The target is a nuclear transport factor 2 family protein from Flavobacteriaceae.

Target sequence: MENRAKKAANDLIDALIAGNVEKIENLLCDDCKIHLPFATEYGIHLESKLEALEYLKTNFGQPTCEEIIDRKSVASDETHAVVNFKGKLNKIKYEDKVYEYCVFCEVDQGKIKELYAII

Starting minibinder: NKKKLKRIRKWRRIVLTLLKIVSLFISEFGDDEEFKKMFANFRQKAFRILRNPEKVKKKDIDELIDLAEDIIDAFSGDPSLKKLVKKLKKD

Folding the sequences together gives this model.
């Protein structure tokens, strides 16, 4: 039986790879928070579903990754999971490099309540 | 206070770096029951620190580093990774 936090986290990664904005929206809590702490000096911090959707539509509104390898996920409990993988999840790159992604999720009843993407 | 904000930023970067390092073990050990228990404990403490940065003391950072070292000791034979994590205590 699949852990709900692992399922929600993996479903979100699948939706991001596919550029499926409708599915992304359905996977986010209304009060979700999304953090990319190493994206800038102070990090990118999206403090609502509206902010998160606008960022994700801009950056993941179309298929963004052709290769995902070594994907693995762990649930810490019923509400916390992490998904690790190698690939390119960004829409635009100057270099043809595979990056390693660590995506930490807190899940509330099948939807993402808080997420940290550590690259 | 500018000095306090600098310290909070430094500790936040340490915690996030430790989260990254420990999560690299997931690809090989993610199904191991002992790893899952140790990782859950490590993650809980790490996120408690991230959510309450103004209440964090150096002891909390040192204890998180100790938890990361424990995972490295249990699941890695690479002494250079342990040395890297141990250097974080000297900050």

All structures and binding effects here are model predictions, so experiments might show something different.

## Round 1: R12N, L50W, R51Y

With R12N, L50W and R51Y, the binder underperforms the starting design in silico by a wide margin. Originally, R12 in helix 1 only grazes the target, while in helix 2, L50 rests on the target's Y116 and R51 forms salt bridges with its E106 and E114. Tyrosine cannot replace that charge pairing, and tryptophan needs much more room than leucine. Either could matter, but the variant has no reliable pose to inspect. The starting design remains the current lead.

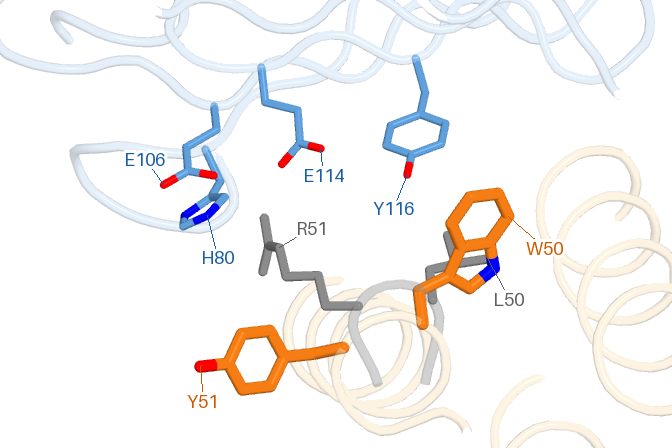
L50W and R51Y laid onto the earlier pose near target H80, E106, E114 and Y116, with old side chains gray, new ones orange and target residues blue. Throughout, dashed lines are the polar contacts of just the one model drawn; some don't hold up in repeat predictions, and the text doesn't count them.

## Round 2: L16F, K20I, D31G

The modelled interface deteriorates with L16F, K20I and D31G. In the current lead, L16 lies against the target's P37 and F38, K20 hydrogen-bonds to its E100 backbone, and D31, in a binder loop, pairs with its K72. Isoleucine and glycine give up those polar side-chain interactions, a possible cost, though the variant's placement is too uncertain to assign blame.

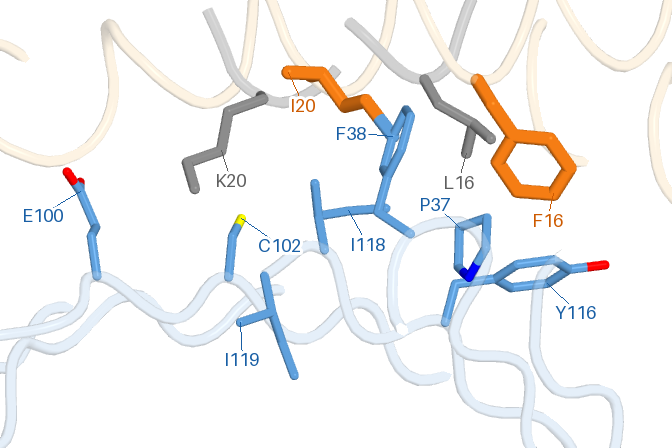
L16F and K20I with target P37, F38, E100, C102, Y116, I118 and I119.

## Round 3: K20R, I26F, F47M

Together, K20R, I26F and F47M are expected to reduce affinity sharply. The binder's I26 normally sits against K72, V74 and V82 on the target's strands, and its F47 covers the target's F104 and Y116. A rigid ring at 26 may be hard to accommodate, but no convincing complex emerges and the three effects cannot be separated.

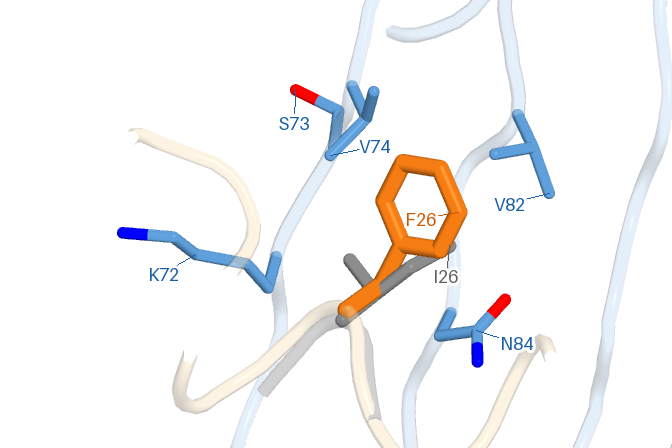
I26F laid onto the earlier pose, with target K72, S73, V74, V82 and N84.

## Round 4: L19M, K20F, S23I

L19M, K20F and S23I, all in helix 1, leave predicted affinity about where it was. M19 keeps leucine's contacts with the target's F104 and I118. F20 replaces the hydrogen bond to target E100 with packing, and I23 stays against target C102 and F104 while the bond to N84 disappears. The pose shifts, letting the binder's R12 reach the target backbone at T40 and E41 as some packing elsewhere slips. Gains and losses seem to cancel, and the set is not kept.

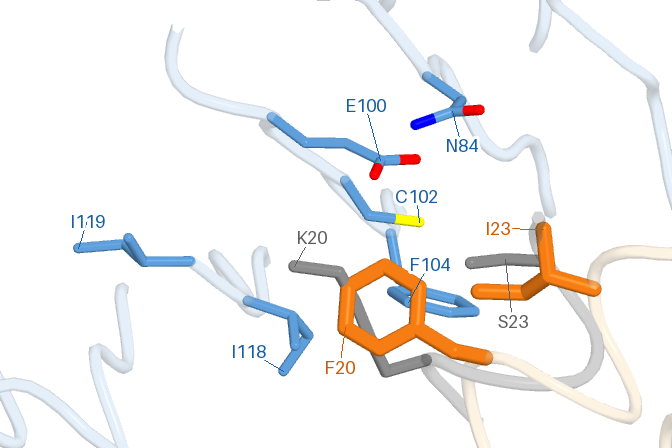
K20F and S23I with target N84, E100, C102, F104, I118 and I119.

## Round 5: L24V

L24V performs on a par with the current lead in silico. Leucine at this helix 1 position leans on the target's E100, whereas the shorter valine hardly reaches it. A nonpolar contact with a charged residue is apparently worth little here. Leucine stays.

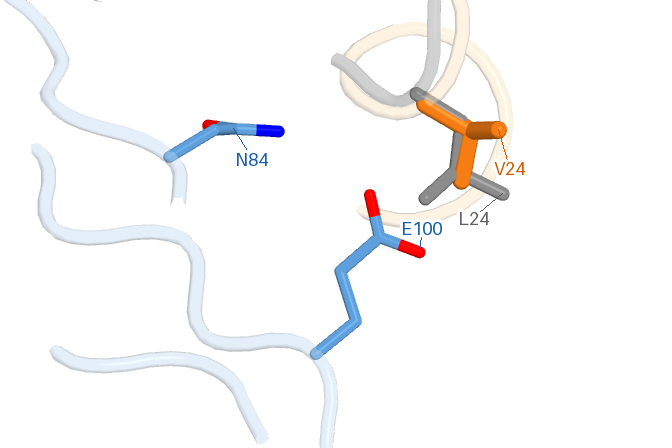
L24V beside target N84 and E100.

## Round 6: R13S

R13S makes the modelled interface deteriorate. The binder's R13 only brushes the target's F38, and serine makes no lasting contact, so the local change explains little. Further along helix 1, however, K20 switches its hydrogen bond from the target's E100 backbone to I119 and leaves C102, while L24 loses E100. The effect may be indirect, perhaps because serine supports a helix less well than arginine.

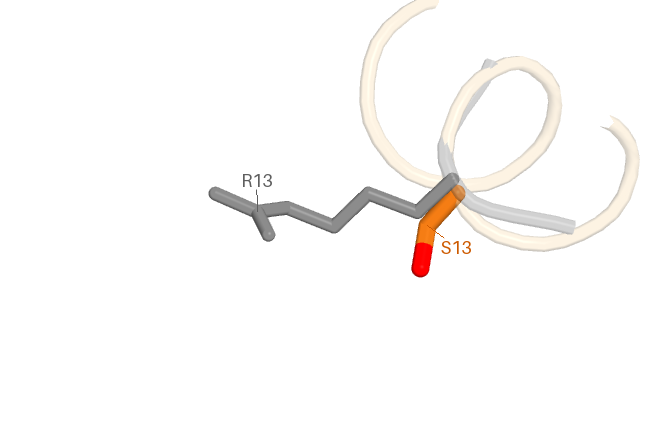
R13S, with the old binder laid onto the new pose and no target residue close enough to be drawn.

## Round 7: L19H, S27D, L50K

The combination of L19H, S27D and L50K underperforms heavily in silico. The binder's L19 and L50 ordinarily meet the target's F104, I118 and Y116, while S27 is at the fringe near its K72. Putting polar or charged groups against that largely hydrophobic surface is a likely penalty, although there is no dependable pose to confirm it.

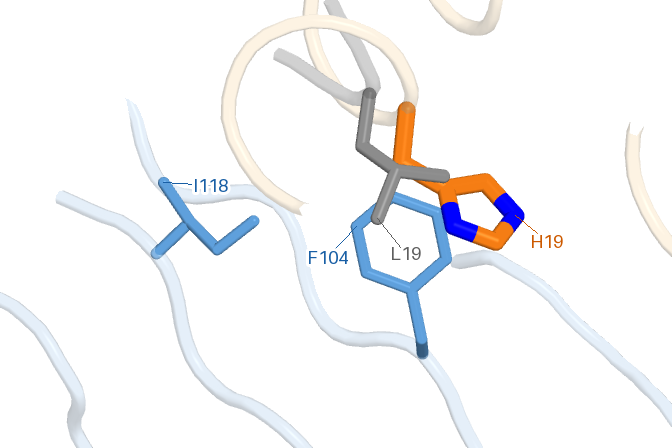
L19H with target F104 and I118.

## Round 8: T17F, G30I, L50W

A large drop in affinity is expected from T17F, G30I and L50W. The binder's T17 scarcely meets target F38, and its loop residue G30 just skims K72 and V74. All three substitutions add bulk, and the variant finds no well-defined placement. L50W is shared with round 1, which makes it a suspect without isolating it.

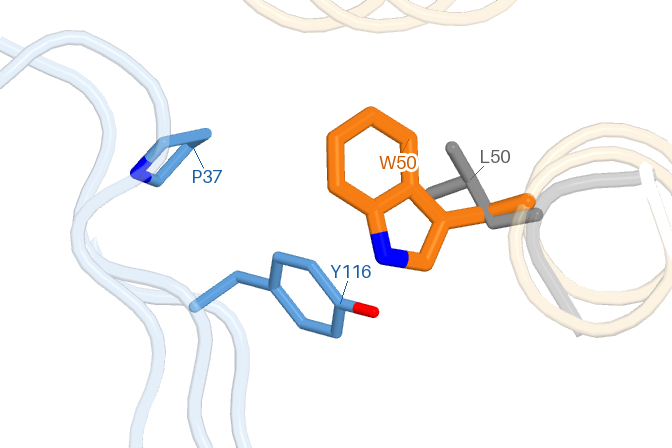
L50W laid onto the earlier pose, next to target P37 and Y116.

## Round 9: L50F

On its own, L50F underperforms the current lead in silico. Leucine's fit against the target's Y116 gives way to an uncertain binding pose. Phenylalanine is also hydrophobic, so shape is probably the issue. That reading agrees with the tryptophan variants, while the lysine variant hints that being slender is not enough either.

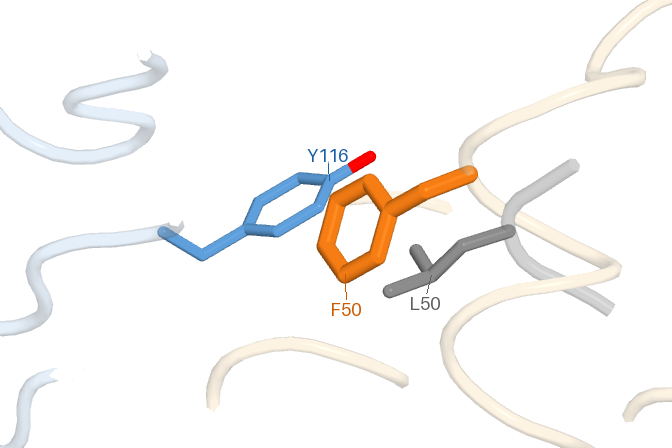
L50F beside target Y116.

## Round 10: R9V

Predicted affinity is essentially unchanged by R9V. Early in helix 1, R9 forms a salt bridge with E41 and lies against Y42, both in a target loop. Valine keeps neither contact, which suggests that this peripheral pairing adds little, as is common for salt bridges exposed to water. The substitution is not carried forward.

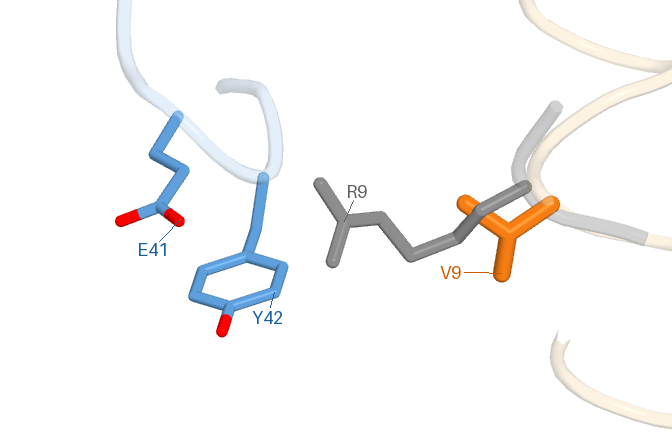
R9V with target E41 and Y42.

## Round 11: R9F, S23T

When R9F is paired with S23T, the modelled interface deteriorates, and the binder can no longer be placed with confidence. Losing R9's salt bridge is an unlikely explanation after round 10. The binder's S23 sits against the target's C102 and F104, but branched isoleucine was accommodated there in round 4, so simple crowding by threonine is doubtful too. The cause remains open.

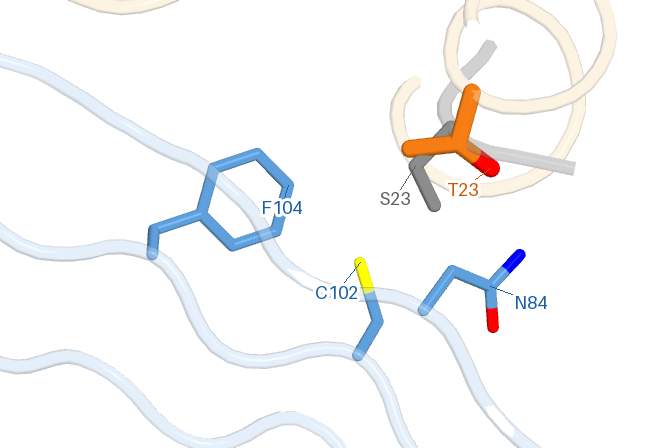
S23T with target N84, C102 and F104.

## Round 12: F39V

F39V is expected to reduce affinity. From helix 2, F39 presses its ring onto V82 and F104 on the target's strands. The valine variant has no trustworthy pose, plausibly because so short a side chain cannot reach this hydrophobic patch.

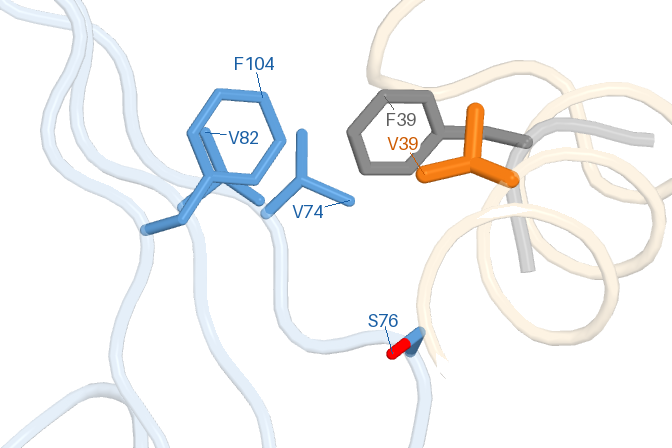
F39V with target V74, S76, V82 and F104.

## Round 13: S27Q

S27Q outperforms the starting design in silico. Serine, late in helix 1, only grazes the target's K72. The longer glutamine reaches D70 in a target loop, resting against it and hydrogen-bonding to its backbone. That new polar link appears to outweigh the loss of the binder's L24 contact with target E100. This variant becomes the current lead.

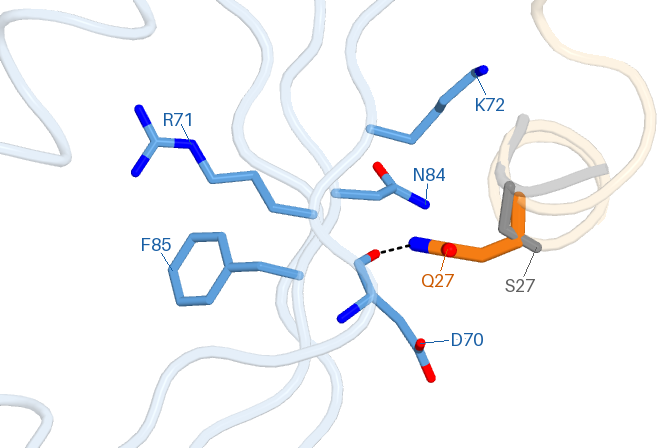
S27Q with target D70, R71, K72, N84 and F85.

## Round 14: F39M

With F39M added to the new lead, the modelled interface deteriorates. Methionine makes no stable target contact where phenylalanine covered V82 and F104. The binder's K20 also leaves target C102, its A40 leaves S76, and its R43 loses a hydrogen bond to the A81 backbone. Taken with F39V, this suggests that the site needs the broad, rigid ring as well as hydrophobicity.

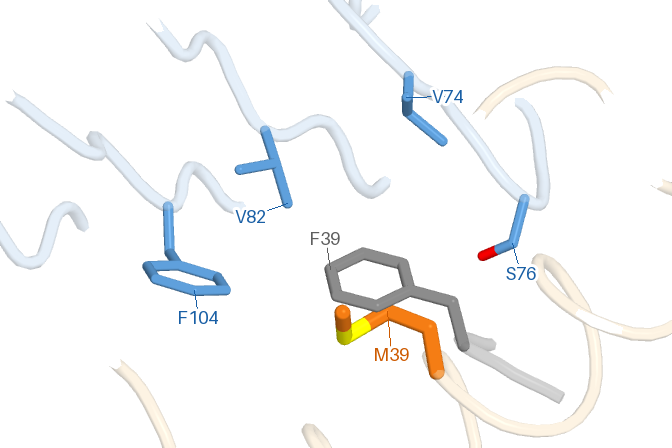
F39M with target V74, S76, V82 and F104.

## Round 15: F39M, A40G

F39M with A40G is expected to reduce affinity substantially. M39 makes only glancing contact with the target's F104, G40 hardly meets its S76, and the binder's R43 loses its bonds to the backbone of both A81 and C105. The drop exceeds that of F39M alone, so A40G seems to add harm in this setting, perhaps by removing a packing methyl group and loosening helix 2.

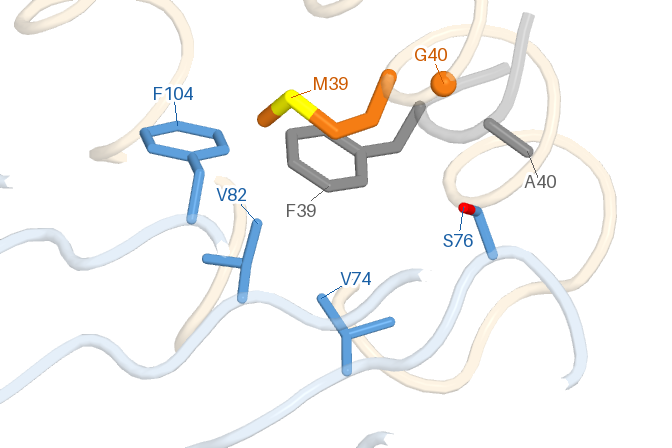
F39M and A40G with target V74, S76, V82 and F104.

## Round 16: L16Y, L19M, F47M

The modelled interface improves with L16Y, L19M and F47M. Y16 keeps the target's F38, trades P37 and Y116 for I118 and I119, and hydrogen-bonds to the I119 backbone, something leucine's side chain cannot do. M19 still meets target F104 and I118, and M47 still meets F104 and Y116.

The binder's R12 also settles onto target F38 and bonds to the backbone at P37 and T40, while K20 and R9 lose some packing. Tyrosine makes the most visible difference, but no variant isolates its contribution. All three substitutions enter the current lead, including F47M, which was part of the poorly performing set in round 3.

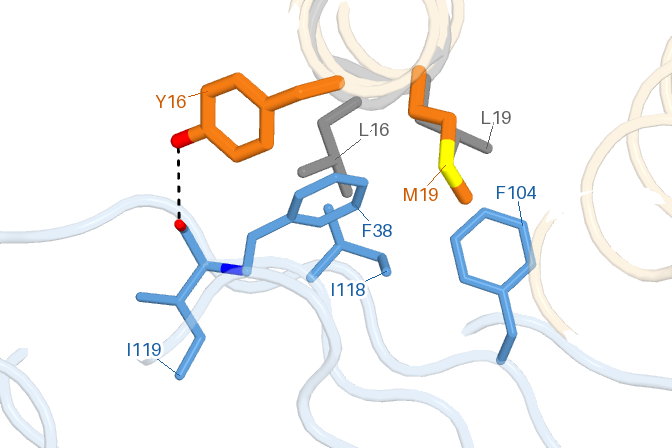
L16Y and L19M with target F38, F104, I118 and I119, the old binder laid onto the new pose.

## Round 17: L24R, G30D

L24R and G30D together are expected to enhance affinity. Where leucine hardly reached the target's E100, R24 lies along it and forms a salt bridge, a natural match for an acidic neighbor. D30 remains marginal, near target K72, S73 and V74. The binder's I26 and Q27 gain contacts along the target's D70 to S73 stretch, although its D31 loses the salt bridge to K72. The new charge pair is a plausible contributor, but the substitutions share the credit, and both are kept.

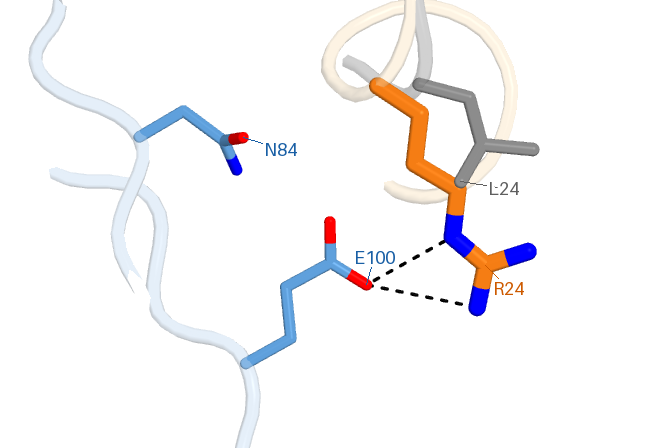
L24R with target N84 and E100.

## Round 18: T17I, R43Q

The pair T17I and R43Q underperforms the current lead in silico. I17 gains only a faint touch on the target's F38. In helix 2, R43 lies across target H80, V82 and F104; glutamine gives up H80 but hydrogen-bonds to S76 and the backbone of A81 and C105. The pose shifts, and the binder's R12 loses its hold on target P37, F38 and T40. New hydrogen bonds at one site may not repay what is lost at another.

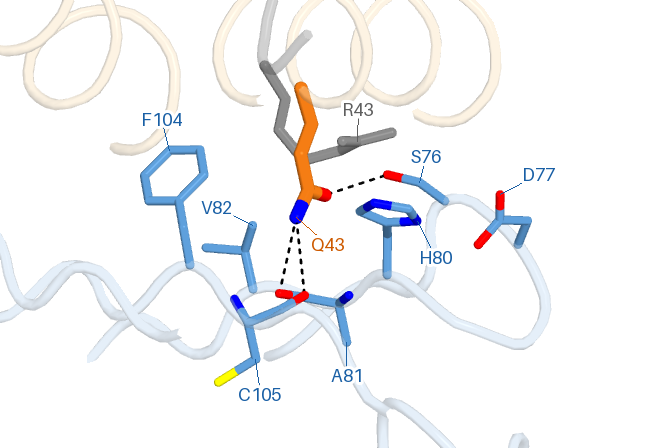
R43Q with target S76, D77, H80, A81, V82, F104 and C105.

## Round 19: K20N, R43L

The modelled interface deteriorates severely with K20N and R43L. N20 touches the target's I118 but lacks lysine's bond to the E100 backbone. L43 packs broadly, from target S76 and H80 through to F104, yet offers no polar group. Again the pose moves and the binder's R12 loses the same loop contacts. Arginine at 43 may help set the binder's orientation, though neither of its replacements was tested alone.

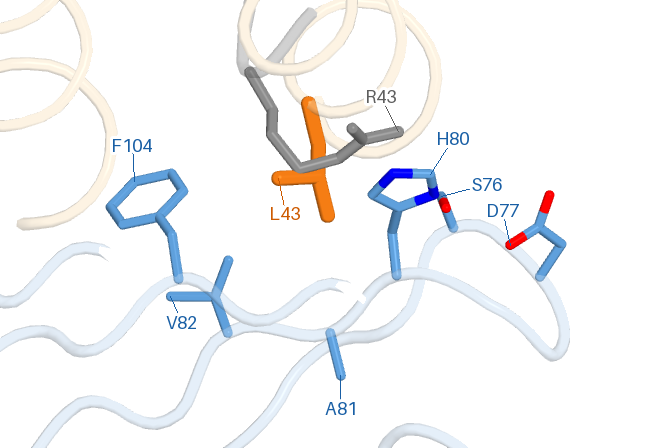
R43L with target S76, D77, H80, A81, V82 and F104.

## What the predictions favor

The best design is the round 17 lead, carrying L16Y, L19M, L24R, Q27 from S27Q, G30D and F47M. It far outperforms the starting design in silico, and its interface is predicted with confidence.

Final sequence: NKKKLKRIRKWRRIVYTLMKIVSRFIQEFDDDEEFKKMFANFRQKAMRILRNPEKVKKKDIDELIDLAEDIIDAFSGDPSLKKLVKKLKKD

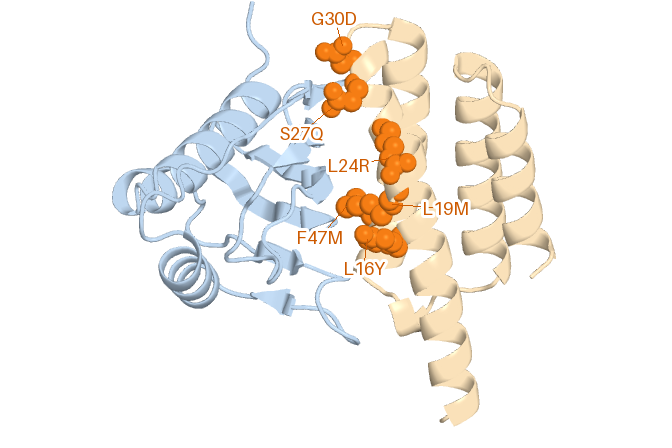
The whole final complex, with the target pale blue, the binder pale orange and side chains that differ from the start as orange spheres.

The predictions favor well-fitted hydrophobic side chains over the target's strands, especially V82, F104, Y116 and I118. On the binder, that means phenylalanine at 39, leucine at 50 and isoleucine at 26, with flexible methionines suiting 19 and 47. Tyrosine at 16 combines packing on the target's F38 with a hydrogen bond to its I119 backbone.

Around that core, the favored residues are long and polar. The binder's Q27, the only single substitution to bring a predicted gain, reaches target D70 and N84. K20 and R24 engage the target's E100, R51 pairs with its E106 and E114, R12 grips its loop from P37 to E41, and R43 spans its H80, V82 and F104. The salt bridge from the binder's R9 appears dispensable.

The clearest things to avoid are replacing the ring at 39 with valine or methionine, putting an aromatic at 50, and swapping R13 for serine. Evidence from combined substitutions also argues against glycine at 40, polar groups at 19 or 50, and shorter side chains at 43.